# Mutating an antibody Fv against an anti-sigma factor antagonist

The target was an anti-sigma factor antagonist from Streptosporangiaceae, possibly a single domain of the full protein. Its binding site lay mainly on two arginine-rich helical stretches.

Target sequence: MNAIDTLPRSAVNATSPTLVHLSGDIDIATGPALRRRLMNTLAYSTGLLVLDLSQVTFCGAAGLGLLVGVQSRARARGITLALTRVPANVDRVLRLSGLAPHFPTTP

Starting Fv: VH: EVQLVQSGAEVKKPGESLKISCKGSGYSFTNYSIAWVRQMPGKGLEWMGMISPFDGVIRYSPSFQGQVTISADKSITTAYLQWSSLKASDTAMYYCARANFWDFGYLDYWGQGTLVTVSS VL: DIVMTQTPLSSPVTLGQPASISCRSSQSLVIIYDDNALSWLQQRPGQPPRLLIYKASNRFSGVPDRFSGSGAGTDFTLKISRVEAEDVGVYYCMQGLRLPFTFGGGTKVEIK

Predicted structure:
Amino acid sequence: MNAIDTLPRSAVNATSPTLVHLSGDIDIATGPALRRRLMNTLAYSTGLLVLDLSQVTFCGAAGLGLLVGVQSRARARGITLALTRVPANVDRVLRLSGLAPHFPTTP
Amino acid sequence: EVQLVQSGAEVKKPGESLKISCKGSGYSFTNYSIAWVRQMPGKGLEWMGMISPFDGVIRYSPSFQGQVTISADKSITTAYLQWSSLKASDTAMYYCARANFWDFGYLDYWGQGTLVTVSS
Amino acid sequence: DIVMTQTPLSSPVTLGQPASISCRSSQSLVIIYDDNALSWLQQRPGQPPRLLIYKASNRFSGVPDRFSGSGAGTDFTLKISRVEAEDVGVYYCMQGLRLPFTFGGGTKVEIK
Repeated sequence: MNAIDTLPRSAVNATSPTLVHLSGDIDIATGPALRRRLMNTLAYSTGLLVLDLSQVTFCGAAGLGLLVGVQSRARARGITLALTRVPANVDRVLRLSGLAPHFPTTP
Repeated sequence: EVQLVQSGAEVKKPGESLKISCKGSGYSFTNYSIAWVRQMPGKGLEWMGMISPFDGVIRYSPSFQGQVTISADKSITTAYLQWSSLKASDTAMYYCARANFWDFGYLDYWGQGTLVTVSS
Repeated sequence: DIVMTQTPLSSPVTLGQPASISCRSSQSLVIIYDDNALSWLQQRPGQPPRLLIYKASNRFSGVPDRFSGSGAGTDFTLKISRVEAEDVGVYYCMQGLRLPFTFGGGTKVEIK
């Protein structure tokens, strides 16, 4: 299954938040393709980029590094990167790593 | 051997429609955006907008929003720039370029250009 | 929008002598540490633009080493160490940090 199913919110309204649905494992094997996808999506984003993690099954250290890297690029462009629907296992990893405060969340 | 090959020059009258093309080859088309750049006679470069062939998302420069339509057909690795009603002020050279977003945006490979002339 | 300002508008140069082109952005182009979202393009007469430099200082594939880029933040420079006849054309800086992407007004390099 293609891991990312995005509806292009910004095609109609350039000021609307961009929402990206992530799924599956985020690890060393899947990370590079996901990074390319997120960097391309970020290039089209304005104001707010929201990552929906509801279908993410695993996020290891490589996955956290990817999220931090995308956040750094978002900040440089004046874009807030936020997370939504964070699974309990991913939320725990974020808290234990000390990264939870660096990622705004939305309901 | 990344290549962007554009459709040929066009001579049109005001009010006519036009669709010009940019065919990419030598790379994975859906991994890169295609940008359109206008160069009016004797003038500099203007970014018009871009499209992601991966998901079809389009962004226009505010100066061109509502003036043109950008589209792509990933099955034939081709991007398009389209006018519904040309004006004499649309006379210009139009380039397509591949946008690389590995870390930030830059236009790494360029098409040969399509000269559009609009006159009575 | 980020405004890109180039100087000079025209740079007549003797063959074999250096040329230097300046580009200033209205906002910082820093992404992380030394990375800047600034590129340089060359447009020879009658030809499409081509990429020379990306990330302020990285030469693109096939670009001769007489071309170099430097600078950070808001101030950037393109240098041609020894101008050759094939270097005649217009040079543009471009920022790729924020939409809309914007170009400098161009600098014409010509042989005097």

Antibody residues are marked HC (heavy chain) or LC (light chain) and numbered sequentially along each chain; unmarked residues belong to the target. All structures and effects on binding were predicted by a model, and none were measured in a laboratory. Each design was built on and compared with the template, the best design so far, which at first was the starting Fv.

## 1. HC Phe101Tyr and LC Leu99Ile

HC Phe101 in CDR-H3 rested against Asn40 and Ala43, while LC Leu99 in CDR-L3 grazed Ala43. Adding HC Phe101Tyr and LC Leu99Ile was predicted to make binding much weaker. No reliable pose emerged, and the template stayed. The new hydroxyl may have lacked room or a partner, though neither mutation was tested alone.

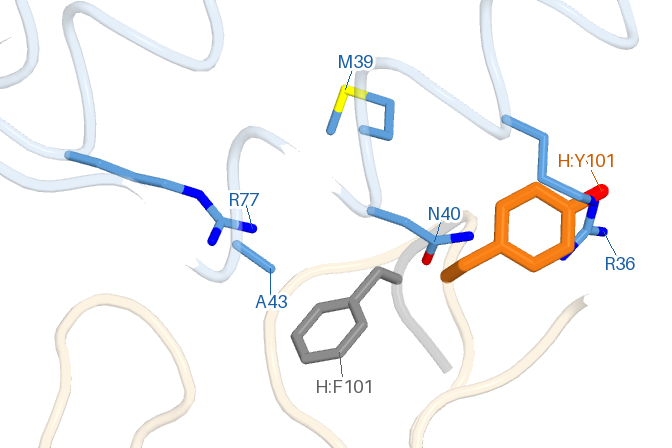
HC Phe101Tyr laid onto the template's pose near Asn40 and Ala43, with the old side chain gray, the new one orange and target residues blue. Each close-up shows one of several predicted models, with close polar atoms joined by dashes; the description keeps to bonds found in a majority of the models.

## 2. HC Asn31Ser and HC Ser33Ala

In CDR-H1, HC Asn31 touched Arg36 and made a backbone hydrogen bond to Asn40, while HC Ser33 hydrogen-bonded to Tyr44 and packed against it. With HC Asn31Ser and HC Ser33Ala, the modelled association deteriorated sharply, leaving no dependable pose. Alanine has no hydroxyl, so losing the bond to Tyr44 was one plausible cause.

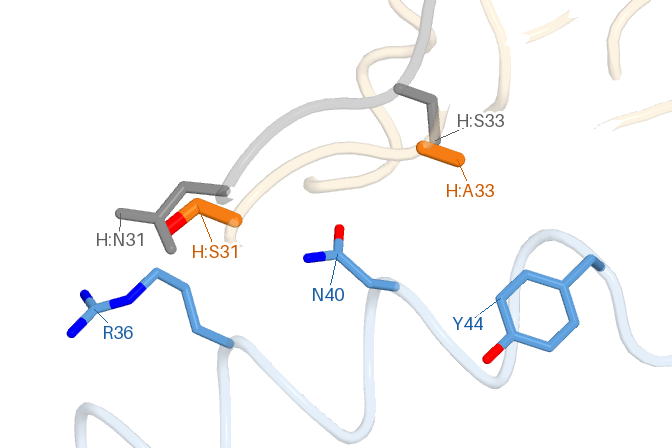
HC Asn31Ser and HC Ser33Ala beside Arg36, Asn40 and Tyr44.

## 3. LC Arg98Glu

LC Arg98 in CDR-L3 hydrogen-bonded to the backbone of Ala76 and lay against Arg77. The model suggested that LC Arg98Glu left affinity far lower, and it could not place the antibody confidently. An acid might seem suited to this basic site, but glutamate cannot donate a hydrogen bond to a backbone carbonyl. The carbonyls at this helix end probably favored arginine.

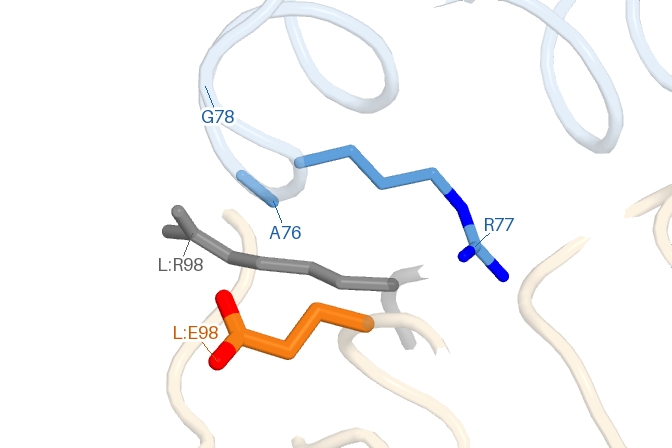
LC Arg98Glu beside Ala76, Arg77 and Gly78.

## 4. HC Ser52Lys and LC Ile32Leu

HC Ser52 in CDR-H2 met Tyr44 through packing and a backbone hydrogen bond; LC Ile32 in CDR-L1 brushed Ser72 and Arg73. For HC Ser52Lys with LC Ile32Leu, the prediction was greatly weakened binding relative to the template. The pose was uncertain. Lysine may have crowded Tyr44, although the leucine could also have contributed.

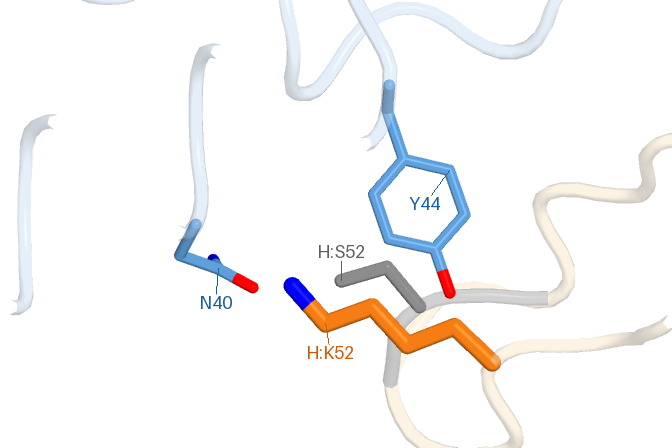
HC Ser52Lys near Asn40 and Tyr44.

## 5. LC Arg98Asp and LC Leu99Trp

LC Arg98 engaged Ala76 and Arg77, whereas LC Leu99 scarcely reached Ala43. Together, LC Arg98Asp and LC Leu99Trp were predicted to make the antibody bind far worse, with no trustworthy pose. As in design 3, an acid had replaced a hydrogen-bond donor, so the result could not be pinned on tryptophan's bulk.

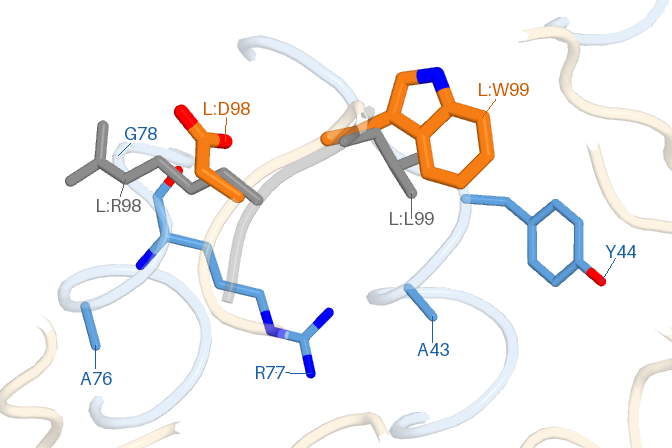
LC Arg98Asp and LC Leu99Trp laid onto the template's pose near Ala43, Tyr44, Ala76 and Arg77.

## 6. LC Ile32Pro

LC Ile32 made only glancing contact with Ser72 and Arg73. With LC Ile32Pro in place, the design was predicted to outbind the template, and it became the new template. Proline settled against both target residues, while neighboring LC Ile31 lost its contact with Arg73. The ring restricts backbone motion and may have held CDR-L1 in a shape that fitted the helix.

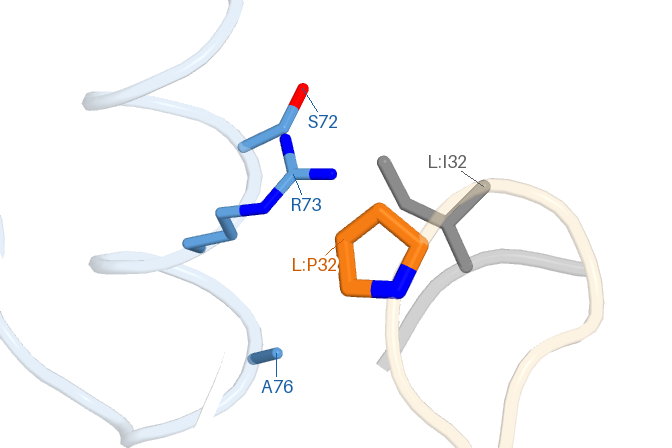
LC Ile32Pro beside Ser72, Arg73 and Ala76.

## 7. HC Ser33Ala and HC Phe101Ile

HC Ser33 hydrogen-bonded to Tyr44, and HC Phe101 covered Asn40 and Ala43. Adding HC Ser33Ala and HC Phe101Ile made computed binding much weaker, and no clear pose remained. Losing the hydroxyl, exchanging a flat ring for a branched side chain, or both could have been responsible.

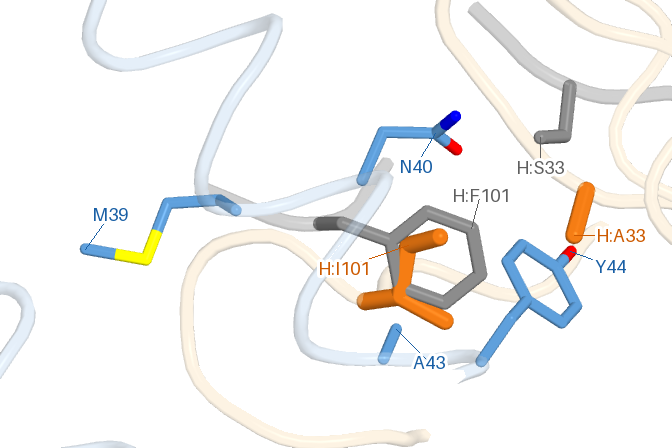
HC Ser33Ala and HC Phe101Ile near Asn40, Ala43 and Tyr44.

## 8. HC Ser33Asn and HC Phe54Ile

HC Ser33 sat against Tyr44, while HC Phe54 in CDR-H2 only skimmed Arg37 in this template. With HC Ser33Asn and HC Phe54Ile, the predicted association deteriorated severely and the pose became unreliable. Asparagine can hydrogen-bond but may have been too large for serine's place. The cost of removing the aromatic ring could not be separated out.

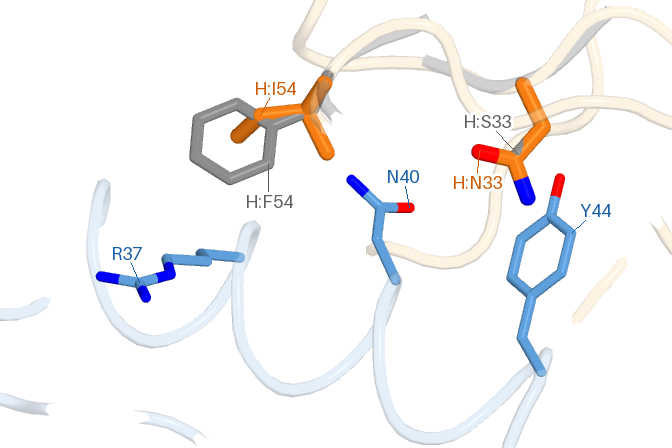
HC Ser33Asn and HC Phe54Ile laid onto the template's pose near Arg37, Asn40 and Tyr44.

## 9. HC Ile51Tyr

HC Ile51 in CDR-H2 hydrogen-bonded to Tyr44 through its backbone. The model suggested that HC Ile51Tyr left affinity far lower than before. That bond survived, but the pose shifted and HC Asn31 lost its bond to Asn40. The larger side chain probably disturbed packing within the antibody, affecting the interface indirectly.

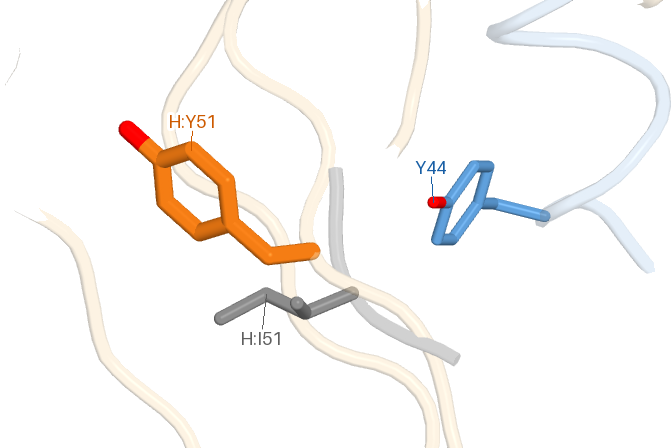
HC Ile51Tyr beside the target's Tyr44.

## 10. HC Ser52Thr

HC Ser52 lay against Tyr44 and bonded to it through its own backbone. For HC Ser52Thr, the computed verdict was much weaker binding than the template's, without a credible pose. Threonine keeps the hydroxyl and adds only a methyl branch, which suggested very little spare room here.

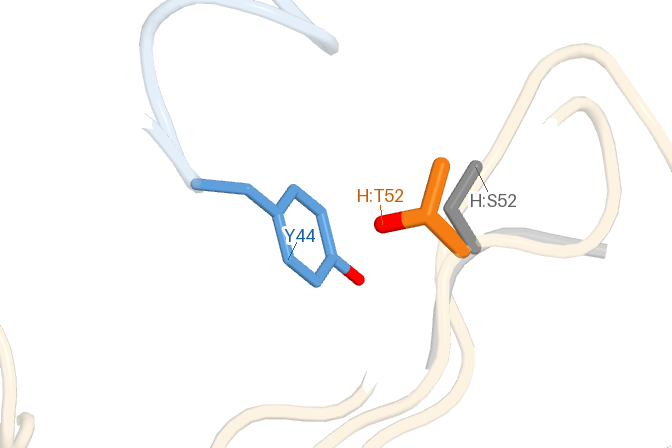
HC Ser52Thr laid onto the template's pose beside Tyr44.

## 11. HC Asn31Ser and HC Phe101Tyr

HC Asn31 contacted Arg36 and Asn40, and HC Phe101 contacted Asn40 and Ala43. In the prediction, HC Asn31Ser with HC Phe101Tyr made the antibody bind far worse and left its placement unclear. The pair may have unsettled the fit around Asn40. Both mutations had appeared in earlier rejected pairs, but never alone.

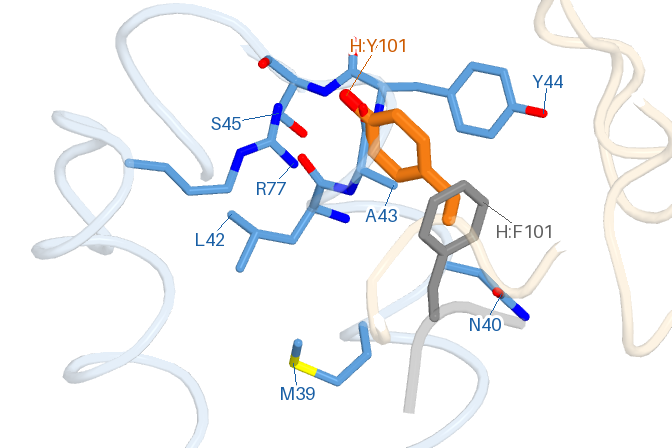
HC Phe101Tyr laid onto the template's pose near Met39, Asn40, Ala43 and Tyr44.

## 12. HC Ile58Thr and LC Leu99Phe

HC Ile58 in CDR-H2 hardly met Tyr44, and LC Leu99 just reached Ala43. With HC Ile58Thr and LC Leu99Phe in place, the design outbound the template in the model, and both mutations were carried forward.

The threonine still only grazed Tyr44, and the phenylalanine made no lasting target contact. Elsewhere, HC Arg59 traded its hydrogen bond to the backbone of Tyr44 for bonds to the backbones of Ala43 and Ser45, and HC Phe104 gained contact with Arg73. HC Ser33 stopped packing against Tyr44, as did HC Phe101 against Asn40. The benefit probably came from repositioned loops, and neither mutation could be credited alone.

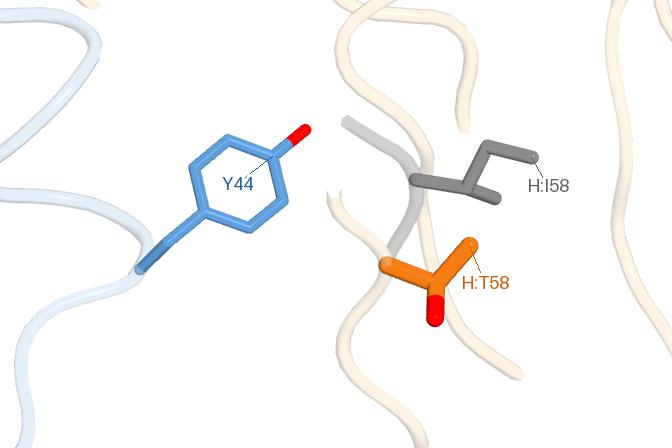
HC Ile58Thr near Tyr44.

## 13. HC Phe101Val and HC Asp103Leu

In CDR-H3, HC Phe101 rested on Ala43, and HC Asp103 formed salt bridges with Arg35 and Arg73. Adding HC Phe101Val and HC Asp103Leu was predicted to make binding much weaker, with no settled pose. Leucine removed a charge that linked both helical stretches, a likely penalty, and the smaller valine may also have left a gap.

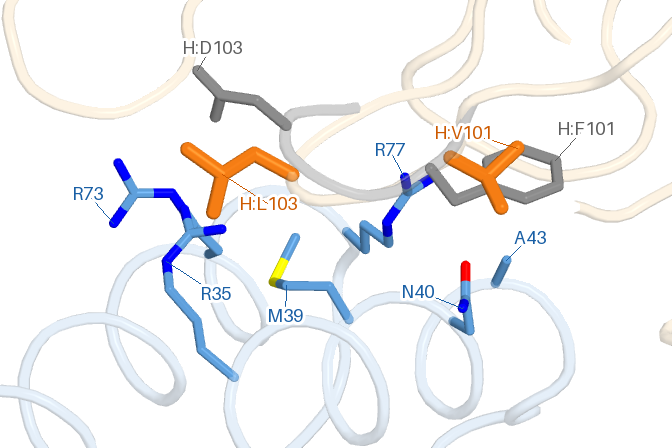
HC Phe101Val and HC Asp103Leu laid onto the template's pose near Arg35, Ala43 and Arg73.

## 14. HC Ser52Asp

HC Ser52 still held Tyr44 through packing and a backbone hydrogen bond. With HC Ser52Asp, the modelled association deteriorated steeply, and no pose could be trusted. Like lysine and threonine, aspartate is larger than serine, so crowding was again plausible, perhaps worsened by burying a charge.

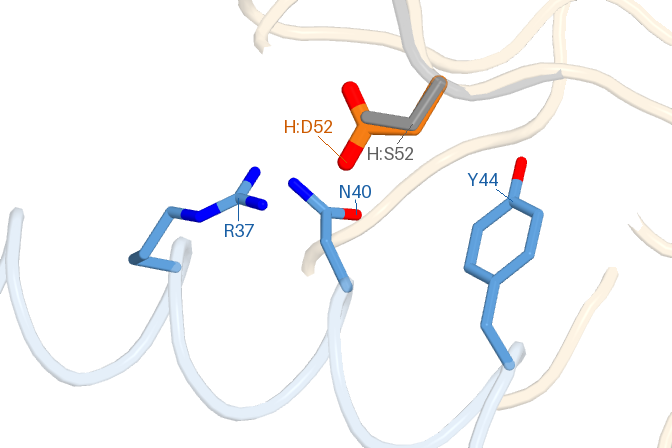
HC Ser52Asp near Arg37, Asn40 and Tyr44.

## 15. HC Asn31His and LC Leu97Phe

HC Asn31 made a backbone hydrogen bond to Asn40. LC Leu97 in CDR-L3 made one to Arg77 and packed against Ala76 and Arg77. The model suggested that HC Asn31His with LC Leu97Phe left affinity lower, so the template stayed.

The histidine touched Arg36 but lost the Asn40 bond, while the phenylalanine kept leucine's contacts except the packing on Arg77. HC Tyr32 gained contact with Arg36, and HC Ser33 and HC Ser52 gained hydrogen bonds to Asn40. However, HC Arg59 released Ser45 and HC Phe104 left Ala76. The losses apparently outweighed the gains.

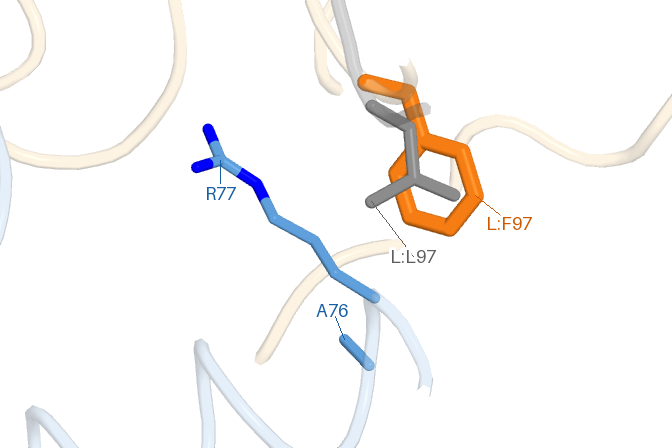
LC Leu97Phe beside Ala76 and Arg77.

## 16. HC Ser33Trp and HC Met50Leu

HC Ser33 hydrogen-bonded to Tyr44, and HC Met50 in CDR-H2 lay against Ala43 and Tyr44. With HC Ser33Trp and HC Met50Leu in place, predicted binding fell far short of the template's, and no convincing pose appeared. Tryptophan probably intruded on the space for Tyr44, and branched leucine may have fitted less well than flexible methionine.

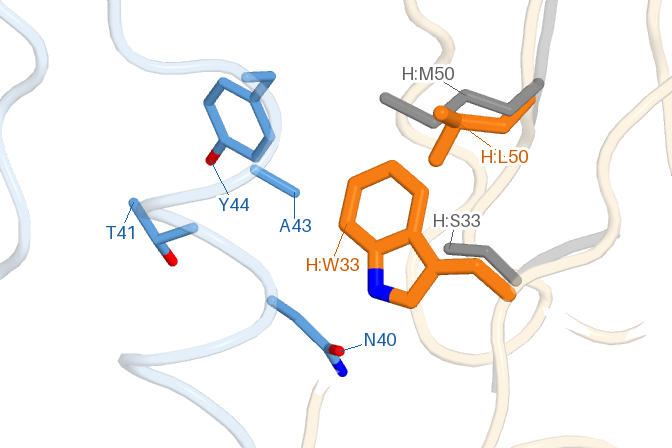
HC Ser33Trp and HC Met50Leu near Asn40, Ala43 and Tyr44.

## The best design and what the predictions favored

Design 12 was the best overall, carrying LC Ile32Pro, HC Ile58Thr and LC Leu99Phe. It was predicted to bind far better than the starting Fv, with moderate confidence in its interface.

Final Fv: VH: EVQLVQSGAEVKKPGESLKISCKGSGYSFTNYSIAWVRQMPGKGLEWMGMISPFDGVTRYSPSFQGQVTISADKSITTAYLQWSSLKASDTAMYYCARANFWDFGYLDYWGQGTLVTVSS VL: DIVMTQTPLSSPVTLGQPASISCRSSQSLVIPYDDNALSWLQQRPGQPPRLLIYKASNRFSGVPDRFSGSGAGTDFTLKISRVEAEDVGVYYCMQGLRFPFTFGGGTKVEIK

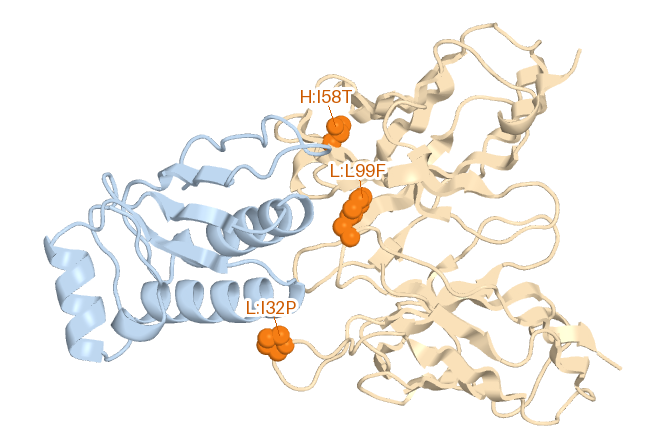
The final complex, with the target pale blue, the antibody pale orange and the side chains that differ from the start as orange spheres.

The predictions favored a close fit around Tyr44, built from small serines at HC 33 and HC 52 together with HC Met50, HC Ile51, HC Val57 and HC Arg59. In CDR-H3, they favored keeping aromatic HC Phe101, HC Trp102 and HC Phe104 against the helices, with acidic HC Asp103 between Arg35 and Arg73. On the light chain, they favored proline at LC 32 against Ser72 and Arg73, and leucine at LC 97 and a hydrogen-bonding arginine at LC 98 beside Ala76 and Arg77.

Single mutations supported the preferences at HC 51, HC 52, LC 32 and LC 98; the others rested on paired mutations or contacts alone. Predicted gains came from positions that had made little contact with the target. The clearest changes to avoid were a larger side chain at HC 52, a bulky ring at HC 51 and an acid at LC 98, despite the site's many arginines.